Designing an antibody Fv against a bacterial HicB-like antitoxin

A tyrosine on a strand, next to a proline-rich loop, marked one side of the site on this target, a bacterial protein containing a HicB-like antitoxin domain. The site continued across a neighboring strand to a helical surface. All structures and outcomes described here were computed, not measured.

Target sequence: MRKITYFAVFEPSVDGAFGVYFPDLPGCISIGDNFLHARGMATEALGLHLWGMEKDNNIIPVPAQPPFNDIPTGSIIVPITVFPEVVKNEMDNRSVKTNITLPAWLKDLAEKQGVNFSQITQAALKEYLGVDRP

Starting design: VH: DVQLQQSGAELVRPGASVKLSCKASGYIPTFIFIHWVKQTPVHGLEWIGAILNANGKAAYSQKFKGKATKTADKSSSTAYMELRSLTSEDSAVYYCTILVHYHGFGDYWGQGTLVTVSS VL: DIVMTQSPKSMSMSVGERVTLSCKASENVHKMNSWYQQKPEQSPKLLIYGASRRATGVPDRFTGSGSATDFTLTLSSVQAEDLADYYCGQDRGITWTFGAGTKLELK

Here is the predicted structure of the unmutated complex.
């Protein structure tokens, strides 16, 4: 399974929190209450950032390797690894709410039969589109 | 796309407080920062602070610590900023803007809220 | 705080001329530079992010360049609709800072 590692800069603050940015990825930022929390948040931020760039057909920068010039004093360089296909699968399988409108007689009949509208709608769309995903 | 709708203009007295709102509609990523920016003819654009929508963690410019407090209501997709102890120097247009984790920065700006502090 | 020093403060141009705006950061911001356009009575609009990437819908005549501390915005051929205020900014981390702006006017 493909993995990608970008180096993040963790900037400490006086309260023990960290701000996080990625030198290669403008706008990929995060914050956390402590180092381990900030690492988890940075990992999620990186995954979502790369997913959005791929979805929008943006050019994804090749990860630079340390050393990095002139990082803020007291900062720590931390490797952050994500698996783009795992993130994509999580985003593709996310359930979202959708509203539908039905003729009253059909809605009443379906409710009397105990129909699960979500399951029936998903099955019908998969059949119509020729998709074989769980 | 995202749209940001800000609350209406405010006319307030010195020493009062004001609470500005910024409501987001459209697709909102889970990990976004909502930023607030002040604009005056004298100082141009000045960053006030930001709040992470997911957990309410906030950061403030040193200049605006103690002046501004940010909160967010995730259920309504609305961010708030309260400005306290208003003076004439707080008269400005205040913008909200979204920093998108996988998209460009400041692509989505609110229309701005004019705050006028007069005696 | 990181200071962004923008020049010139203003400039008068004829349609079709080439314009170069400058922005200097007080410390290394890598490629974390953005440029914004603001027309009268409008919100700022993102033009360039990541020093050189154009935002969606921004014409090819806008070109950003630079890294570390020195950044430029170039308009290859100014159009009438490009008359506006232009701000540079740095967004390296959570803290944002902006230059004082450059007003672009028609001769």
């Amino acid at each position: 399974m493909r993995k990608i590692t970008y180096f993040a800069v963790f900037e400490p603050s006086v309260d023990g929190a960290f701000g996080v940015y990625f030198p290669d990825l403008p706008g990929c930022i995060s914050i956390g209450d402590n180092f381990l929390h900030a690492r988890g948040m940075a990992t999620e931020a990186l995954g979502l950032h790369l997913w959005g760039m791929e979805k929008d057909n943006n050019i994804i920068p090749v990860p630079a390797q340390p050393p990095f010039n002139d990082i803020p004093t007291g900062s720590i360089i931390v490797p952050i690894t994500v698996f783009p296909e795992v993130v994509k699968n999580e985003m593709d399988n996310r359930s979202v709410k959708t509203n539908i409108t039905l003729p009253a007689w059909l809605k009443d009949l379906a409710e009397k039969q105990g129909v699960n509208f979500s399951q029936i709608t998903q099955a019908a769309l998969k059949e119509y589109l020729g998709v074989d995903r769980p | 796309d995202v749209q940001l709708q800000q609350s209406g203009a405010e006319l307030v007295r010195p020493g009062a407080s004001v609470k500005l709102s910024c409501k987001a509609s459209g697709y909102i990523p889970t990990f976004i920062f909502i930023h607030w920016v002040k604009q005056t003819p004298v100082h141009g654009l000045e960053w006030i602070g930001a709040i992470l929508n997911a957990n309410g963690k906030a950061a403030y410019s040193q200049k605006f610590k103690g002046k501004a407090t940010k909160t967010a209501d995730k259920s309504s997709s609305t961010a708030y900023m309260e400005l306290r102890s208003l003076t004439s120097e707080d008269s400005a247009v205040y913008y909200c803007t979204i920093l998108v984790h996988y998209h460009g920065f400041g692509d989505y700006w609110g229309q701005g809220t004019l705050v006028t502090v007069s005696s | 705080d990181i200071v962004m020093t923008q020049s010139p403060k203003s400039m008068s141009m004829s349609v079709g001329e080439r314009v170069t705006l400058s922005c200097k950061a007080s410390e290394n911001v890598h490629k974390m530079n953005s440029w914004y356009q603001q027309k009268p009575e409008q919100s700022p609009k993102l033009l360039i992010y990541g020093a050189s990437r154009r935002a969606t819908g921004v014409p090819d005549r806008f070109t950003g360049s630079g890294s570390a501390t020195d950044f430029t915005l170039t308009l290859s051929s100014v159009q009438a609709e490009d008359l506006a205020d232009y701000y540079c900014g740095q967004d390296r981390g959570i803290t944002w800072t902006f230059g004082a702006g450059t007003k672009l006017e028609l001769k």

Numbering is sequential along each chain. Antibody residues are marked VH or VL, and unmarked residues belong to the target. Each step was made on the best design so far and compared with it.

Step 1 combined VH Lys57Glu (CDR-H2) with VL Met32Gln (CDR-L1), and scored far below the starting design. VH Lys57 had lain against Ile31 and formed a salt bridge with Asp33, while VL Met32 had rested on Pro23 and Pro26. The variant could not be docked reliably. Glutamate may have repelled Asp33, and a polar glutamine may have suited the prolines poorly.

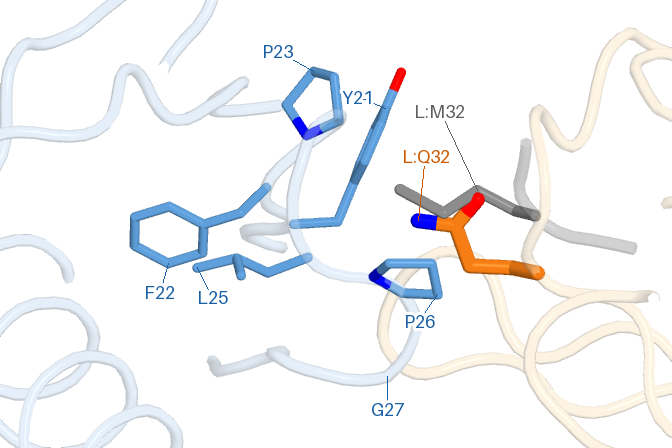
VL Met32Gln near Pro23 and Pro26, with the old side chain in gray, the new one in orange and target residues in blue. Each close-up shows one of several predicted models, with close polar atoms joined by dashes; some don't hold up in repeat predictions, and the text doesn't count them.

Step 2, VH Pro29Phe (CDR-H1) with VH Lys57Leu, had a positive predicted effect and became the best design so far. The proline had made no lasting contact, whereas phenylalanine reached Leu48, Trp51 and Met91. VH Leu57 gave up the salt bridge but kept Ile31 and added His37. Both mutations offered nonpolar surface, and either could have driven the gain. The bridge to Asp33 was evidently dispensable in this combination.

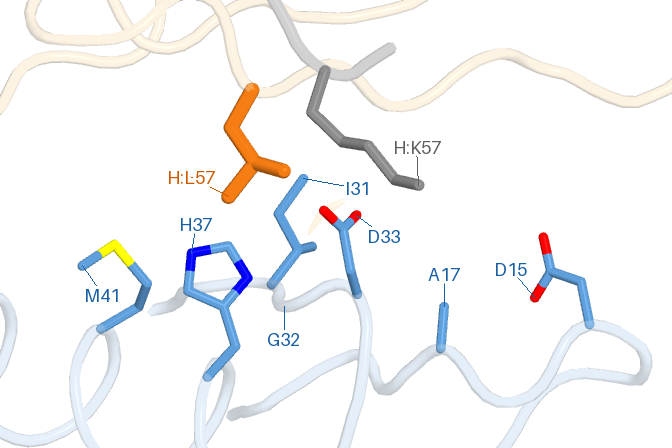
VH Lys57Leu beside Ile31, Asp33 and His37.

In step 3, VH Leu99Val (CDR-H3) and VL Arg92Lys (CDR-L3) were strongly disfavored by the calculation. VL Arg92 had paired with Glu11 and lain against Tyr21 and Pro72, and no dependable pose emerged without it. Lysine keeps the charge but lacks the flat guanidinium group that suits both a carboxylate and an aromatic ring. VH Leu99 had no regular target contact, though it may have supported its loop.

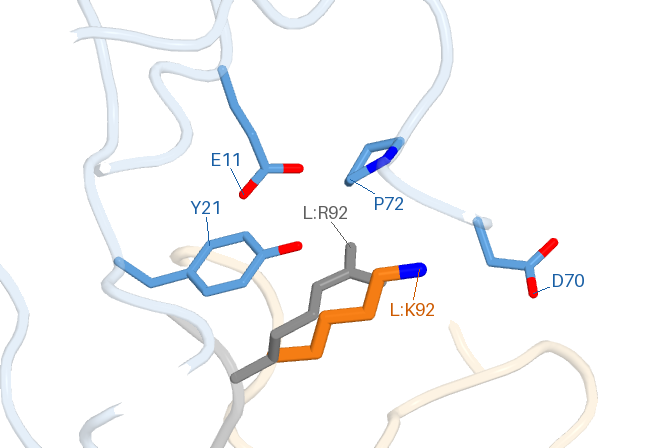
VL Arg92Lys overlaid on the earlier pose, near Glu11, Tyr21 and Pro72.

Step 4 introduced VH His103Tyr (CDR-H3) and VL His30Trp (CDR-L1). It scored above the best design so far, so both mutations were carried forward along with those of step 2. VH Tyr103 traded a hydrogen bond to Asp56 for packing against Trp51 and Lys55. VL Trp30 lost the histidine's hydrogen bond to Tyr21 but covered Tyr21, Pro23 and Ile71. Nearby, the hydrogen bond from VL Asn28 moved to the backbone of Asp70, and VL Ile94 left Ile29. The broader rings probably buried enough surface to repay the lost bonds.

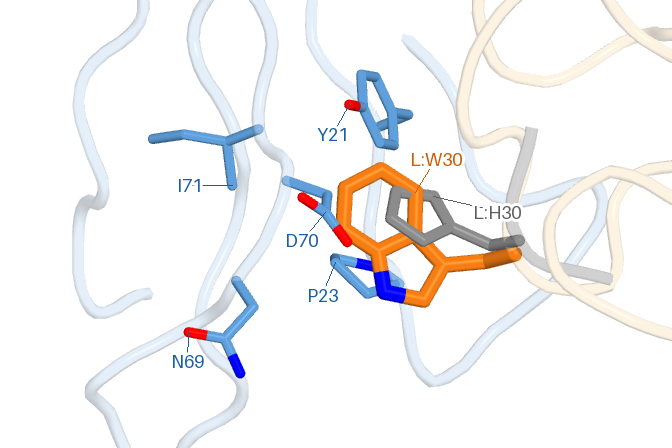
VL His30Trp beside Tyr21, Pro23 and Ile71.

Step 5 paired VH Tyr102Phe (CDR-H3) with VL Asn28Asp (CDR-L1), and was predicted to be very harmful. VH Tyr102 had leaned on Leu48, and VL Asn28 had touched Asp70 and bonded to its backbone. The variant's placement was uncertain. Aspartate would bring a negative charge up to Asp70, which is one plausible cause, but loss of the tyrosine hydroxyl could not be excluded.

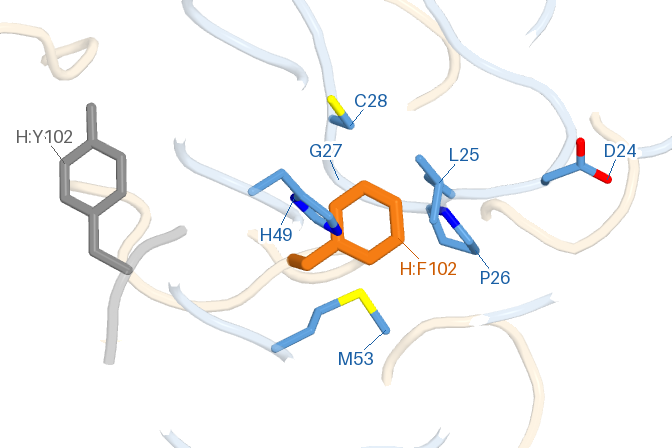
VH Tyr102Phe overlaid on the earlier pose, near Pro26, Gly27 and His49.

For step 6, VH Tyr102Gln with VL Arg92Lys, the predicted effect was strongly negative. The mutations removed the ring on Leu48 and the arginine, which by then both paired with Glu11 and hydrogen-bonded to Tyr21. No trustworthy complex resulted. Lysine at VL 92 had now accompanied a large drop with different partners, casting suspicion on it without isolating it.

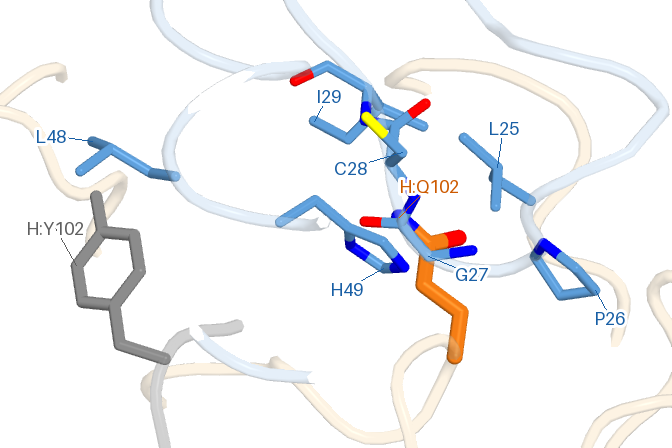
VH Tyr102Gln overlaid on the earlier pose, near Gly27, Leu48 and His49.

Step 7, VH Thr30Ile (CDR-H1) with VL Gly93Val (CDR-L3), scored far below the best design so far. VH Thr30 had grazed Leu48, and isoleucine found no stable contact. VL Gly93 had brushed Tyr21 and Ile29, and valine pressed against Tyr21. Elsewhere, VH Phe33 lost Ile29, VH His101 lost its hydrogen bond to the Gly27 backbone, VH Tyr102 moved from Leu48 to Pro26 and Gly27, and VH Tyr103 gained His49. A side chain in the glycine's place may have unsettled the neighboring loops.

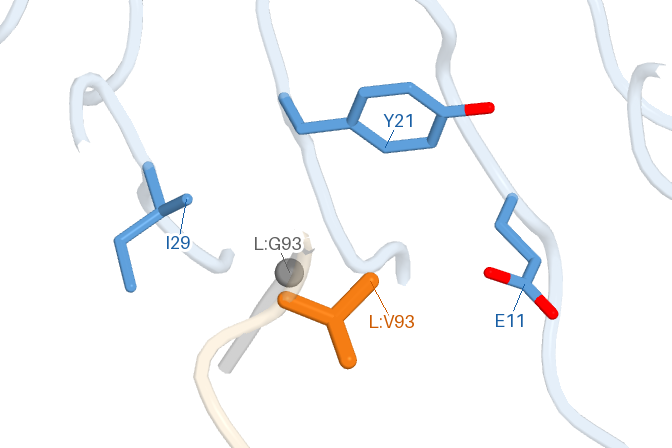
VL Gly93Val beside Glu11, Tyr21 and Ile29.

Step 8 made VH Tyr102Trp and VH Tyr103His, a pair disfavored by the calculation. Tryptophan kept the Leu48 contact, while the restored histidine regained its bond to Asp56 at the expense of Trp51 and Lys55. VL Ile94 returned to Ile29, but VH His101 lost its bond to Gly27. The result was consistent with packing being worth more than the hydrogen bond at VH 103, although the bulkier tryptophan could also have been responsible.

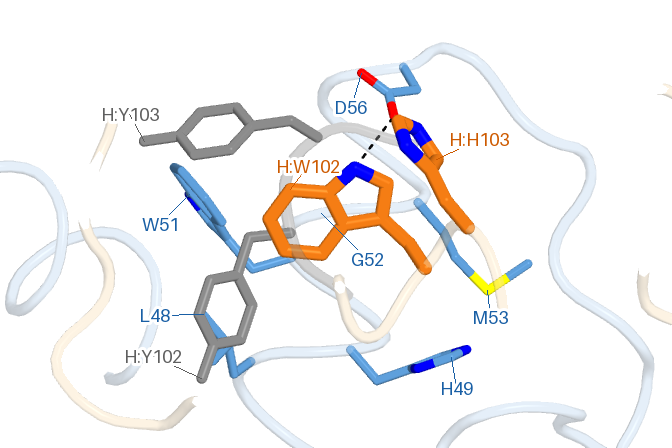
VH Tyr102Trp and VH Tyr103His near Leu48, Trp51 and Asp56, with the old binder overlaid on the new pose.

In step 9, VH Gly104Arg (CDR-H3) and VL Ile94Lys (CDR-L3) were predicted to be highly harmful. The backbone of VH Gly104 had hydrogen-bonded to Asp56, and VL Ile94 had rested on Ile31. The Fv adopted a different pose, in which the arginine only skimmed Met41 and the lysine had no consistent partner. Long, charged side chains probably fitted poorly in place of a compact glycine and a nonpolar contact.

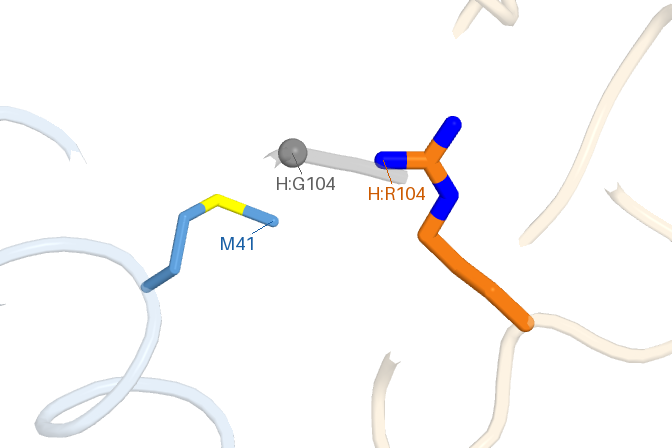
VH Gly104Arg near Met41, with the old binder overlaid on the new pose.

Step 10, VH Tyr102Arg with VL Gly93Trp, had a large negative predicted effect. It put a charge where a ring had met Leu48, and the largest side chain where glycine had lain close to Tyr21 and Ile29. The calculation settled on no credible pose, so crowding at VL 93 remained only a possible explanation.

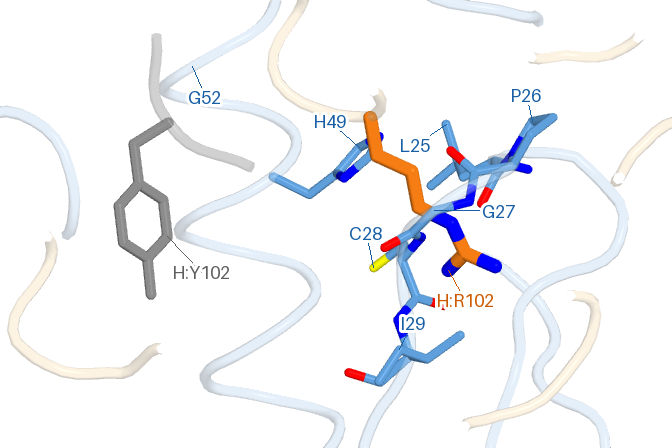
VH Tyr102Arg overlaid on the earlier pose, near Pro26, Gly27 and His49.

The calculation heavily disfavored step 11, VH Ile28His (CDR-H1) with VH Tyr102Asn. Neither residue at VH 28 engaged the target steadily, and the short, polar asparagine made no replacement for the Leu48 contact. The pose shifted, VH His101 lost its bond to Gly27, and VH Tyr103 came off Lys55. This suggested that VH Tyr102 helped to seat the whole of CDR-H3.

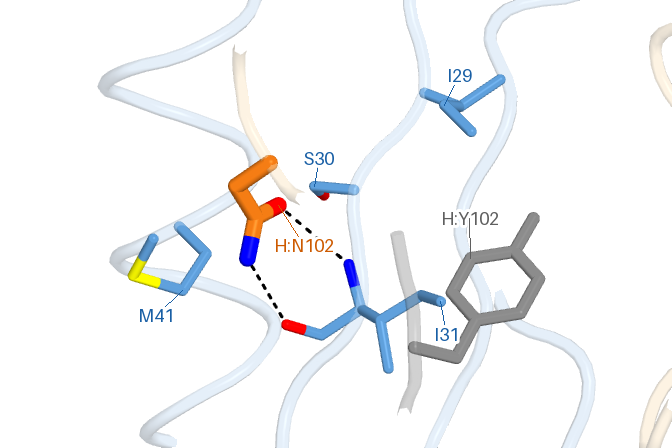
VH Tyr102Asn near Ile29, Ser30, Ile31 and Met41, with the old binder overlaid on the new pose.

Step 12 combined VH Leu57Tyr with VL Gly93Leu and scored far below the best design so far. VH Leu57 had fitted against Ile31 and His37, and the variant gave no reliable model of the complex. Tyrosine may have been too large there, but the step also added bulk at VL 93, as steps 7 and 10 had.

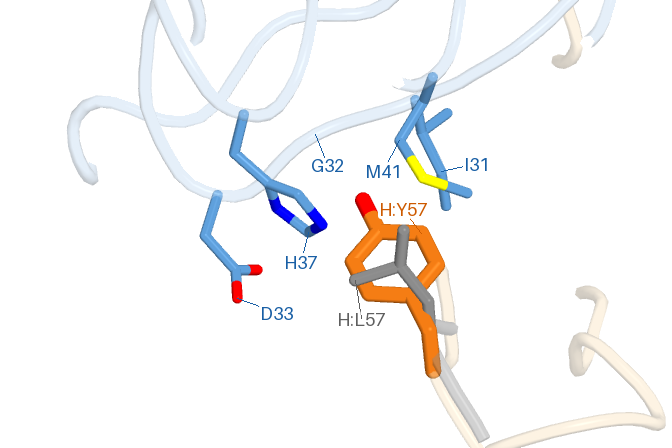
VH Leu57Tyr overlaid on the earlier pose, near Ile31, Asp33 and His37.

With VH Phe33Asn (CDR-H1) and VL Asp91Asn (CDR-L3), step 13 was predicted to do severe harm. The phenylalanine had spanned Ile29, Ser30 and Ile31, whereas asparagine reached only Ile29 in a different pose. VL 91 lost its faint contact with Ile29. A small amide was probably poor cover for this largely nonpolar strand.

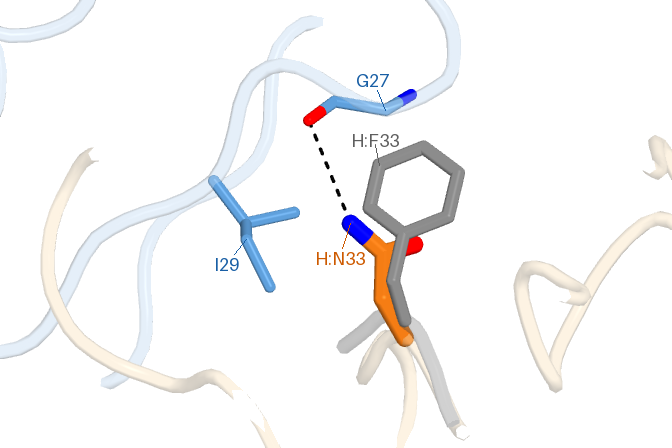
VH Phe33Asn near Gly27 and Ile29, with the old binder overlaid on the new pose.

Step 14, VH Phe31Glu (CDR-H1) with VH Ala59Tyr (CDR-H2), scored below the best design so far. VH Phe31 had nestled among Ser30, Met41, Glu44, Ala45 and Leu48. Glutamate kept only Glu44, bringing like charges together. VH Tyr59 made fuller contact with Ile31 than alanine had, and the VH Tyr103 backbone gained a bond to Asp56, but VH Leu57 lost His37. The lost packing and the repulsion likely outweighed the gains.

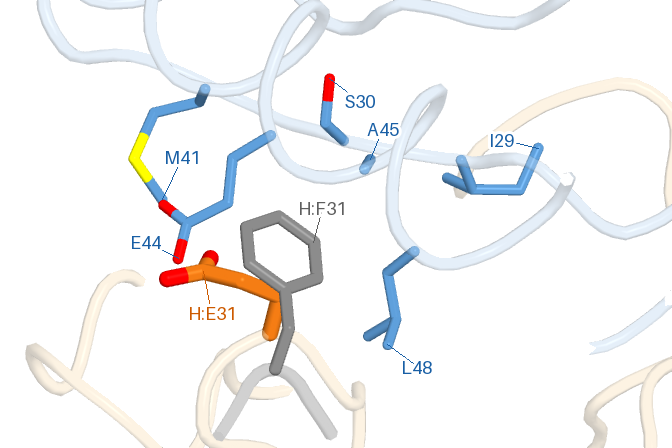
VH Phe31Glu beside Met41, Glu44, Ala45 and Leu48.

Step 15 made VH Tyr102Ile and VL Ile94Asp, and the predicted effect was sharply negative. The old side chains had touched Leu48 and Ile31 respectively, and the variant had no convincing pose. Aspartate would suit Ile31 poorly, and a branched isoleucine may not have filled the tyrosine's space.

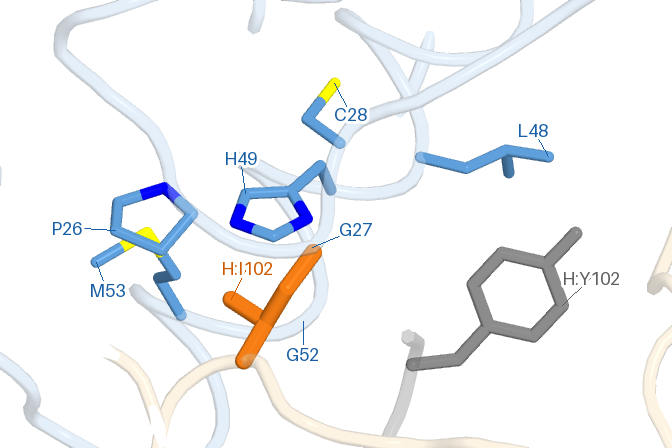
VH Tyr102Ile overlaid on the earlier pose, near Leu48, His49 and Gly52.

The best design overall came from step 4 and carried VH Pro29Phe, VH Lys57Leu, VH His103Tyr and VL His30Trp. It scored far above the start, and its interface was predicted with confidence, although the contacts VH Phe29 made in step 2 were not among its main ones.

Final design: VH: DVQLQQSGAELVRPGASVKLSCKASGYIFTFIFIHWVKQTPVHGLEWIGAILNANGLAAYSQKFKGKATKTADKSSSTAYMELRSLTSEDSAVYYCTILVHYYGFGDYWGQGTLVTVSS VL: DIVMTQSPKSMSMSVGERVTLSCKASENVWKMNSWYQQKPEQSPKLLIYGASRRATGVPDRFTGSGSATDFTLTLSSVQAEDLADYYCGQDRGITWTFGAGTKLELK

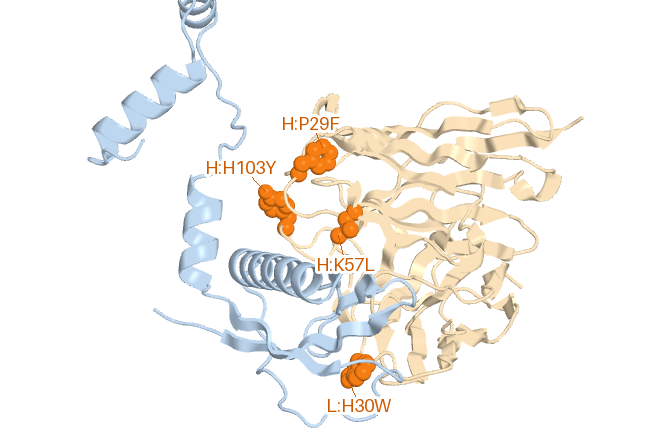
The whole final complex, with the target in pale blue, the binder in pale orange and side chains that differ from the start as orange spheres.

The predictions favored broad aromatic and nonpolar packing on this target. That meant phenylalanine at VH 31 against Met41, Ala45 and Leu48, phenylalanine at VH 33 along Ile29 to Ile31, and tyrosines at VH 102 on Leu48 and VH 103 on Trp51 and Lys55. Leucine at VH 57 and isoleucine at VL 94 covered Ile31, while tryptophan at VL 30 and methionine at VL 32 covered the region around Tyr21 and Pro23. The polar anchors were VL Arg92 with Glu11 and Tyr21, VL Asn28 with the Asp70 backbone, VH His101 with the Gly27 backbone, and the VH Gly104 backbone with Asp56.

The calculations disfavored designs that put acidic residues near Asp33, Glu44 or Asp70, placed charged or small polar residues on the nonpolar patches, or replaced the glycines at VL 93 and VH 104. The same held for lysine at VL 92 and for every replacement tried at VH 102, where tryptophan accompanied the mildest loss. Because all mutations were made in pairs, each of these preferences is an inference.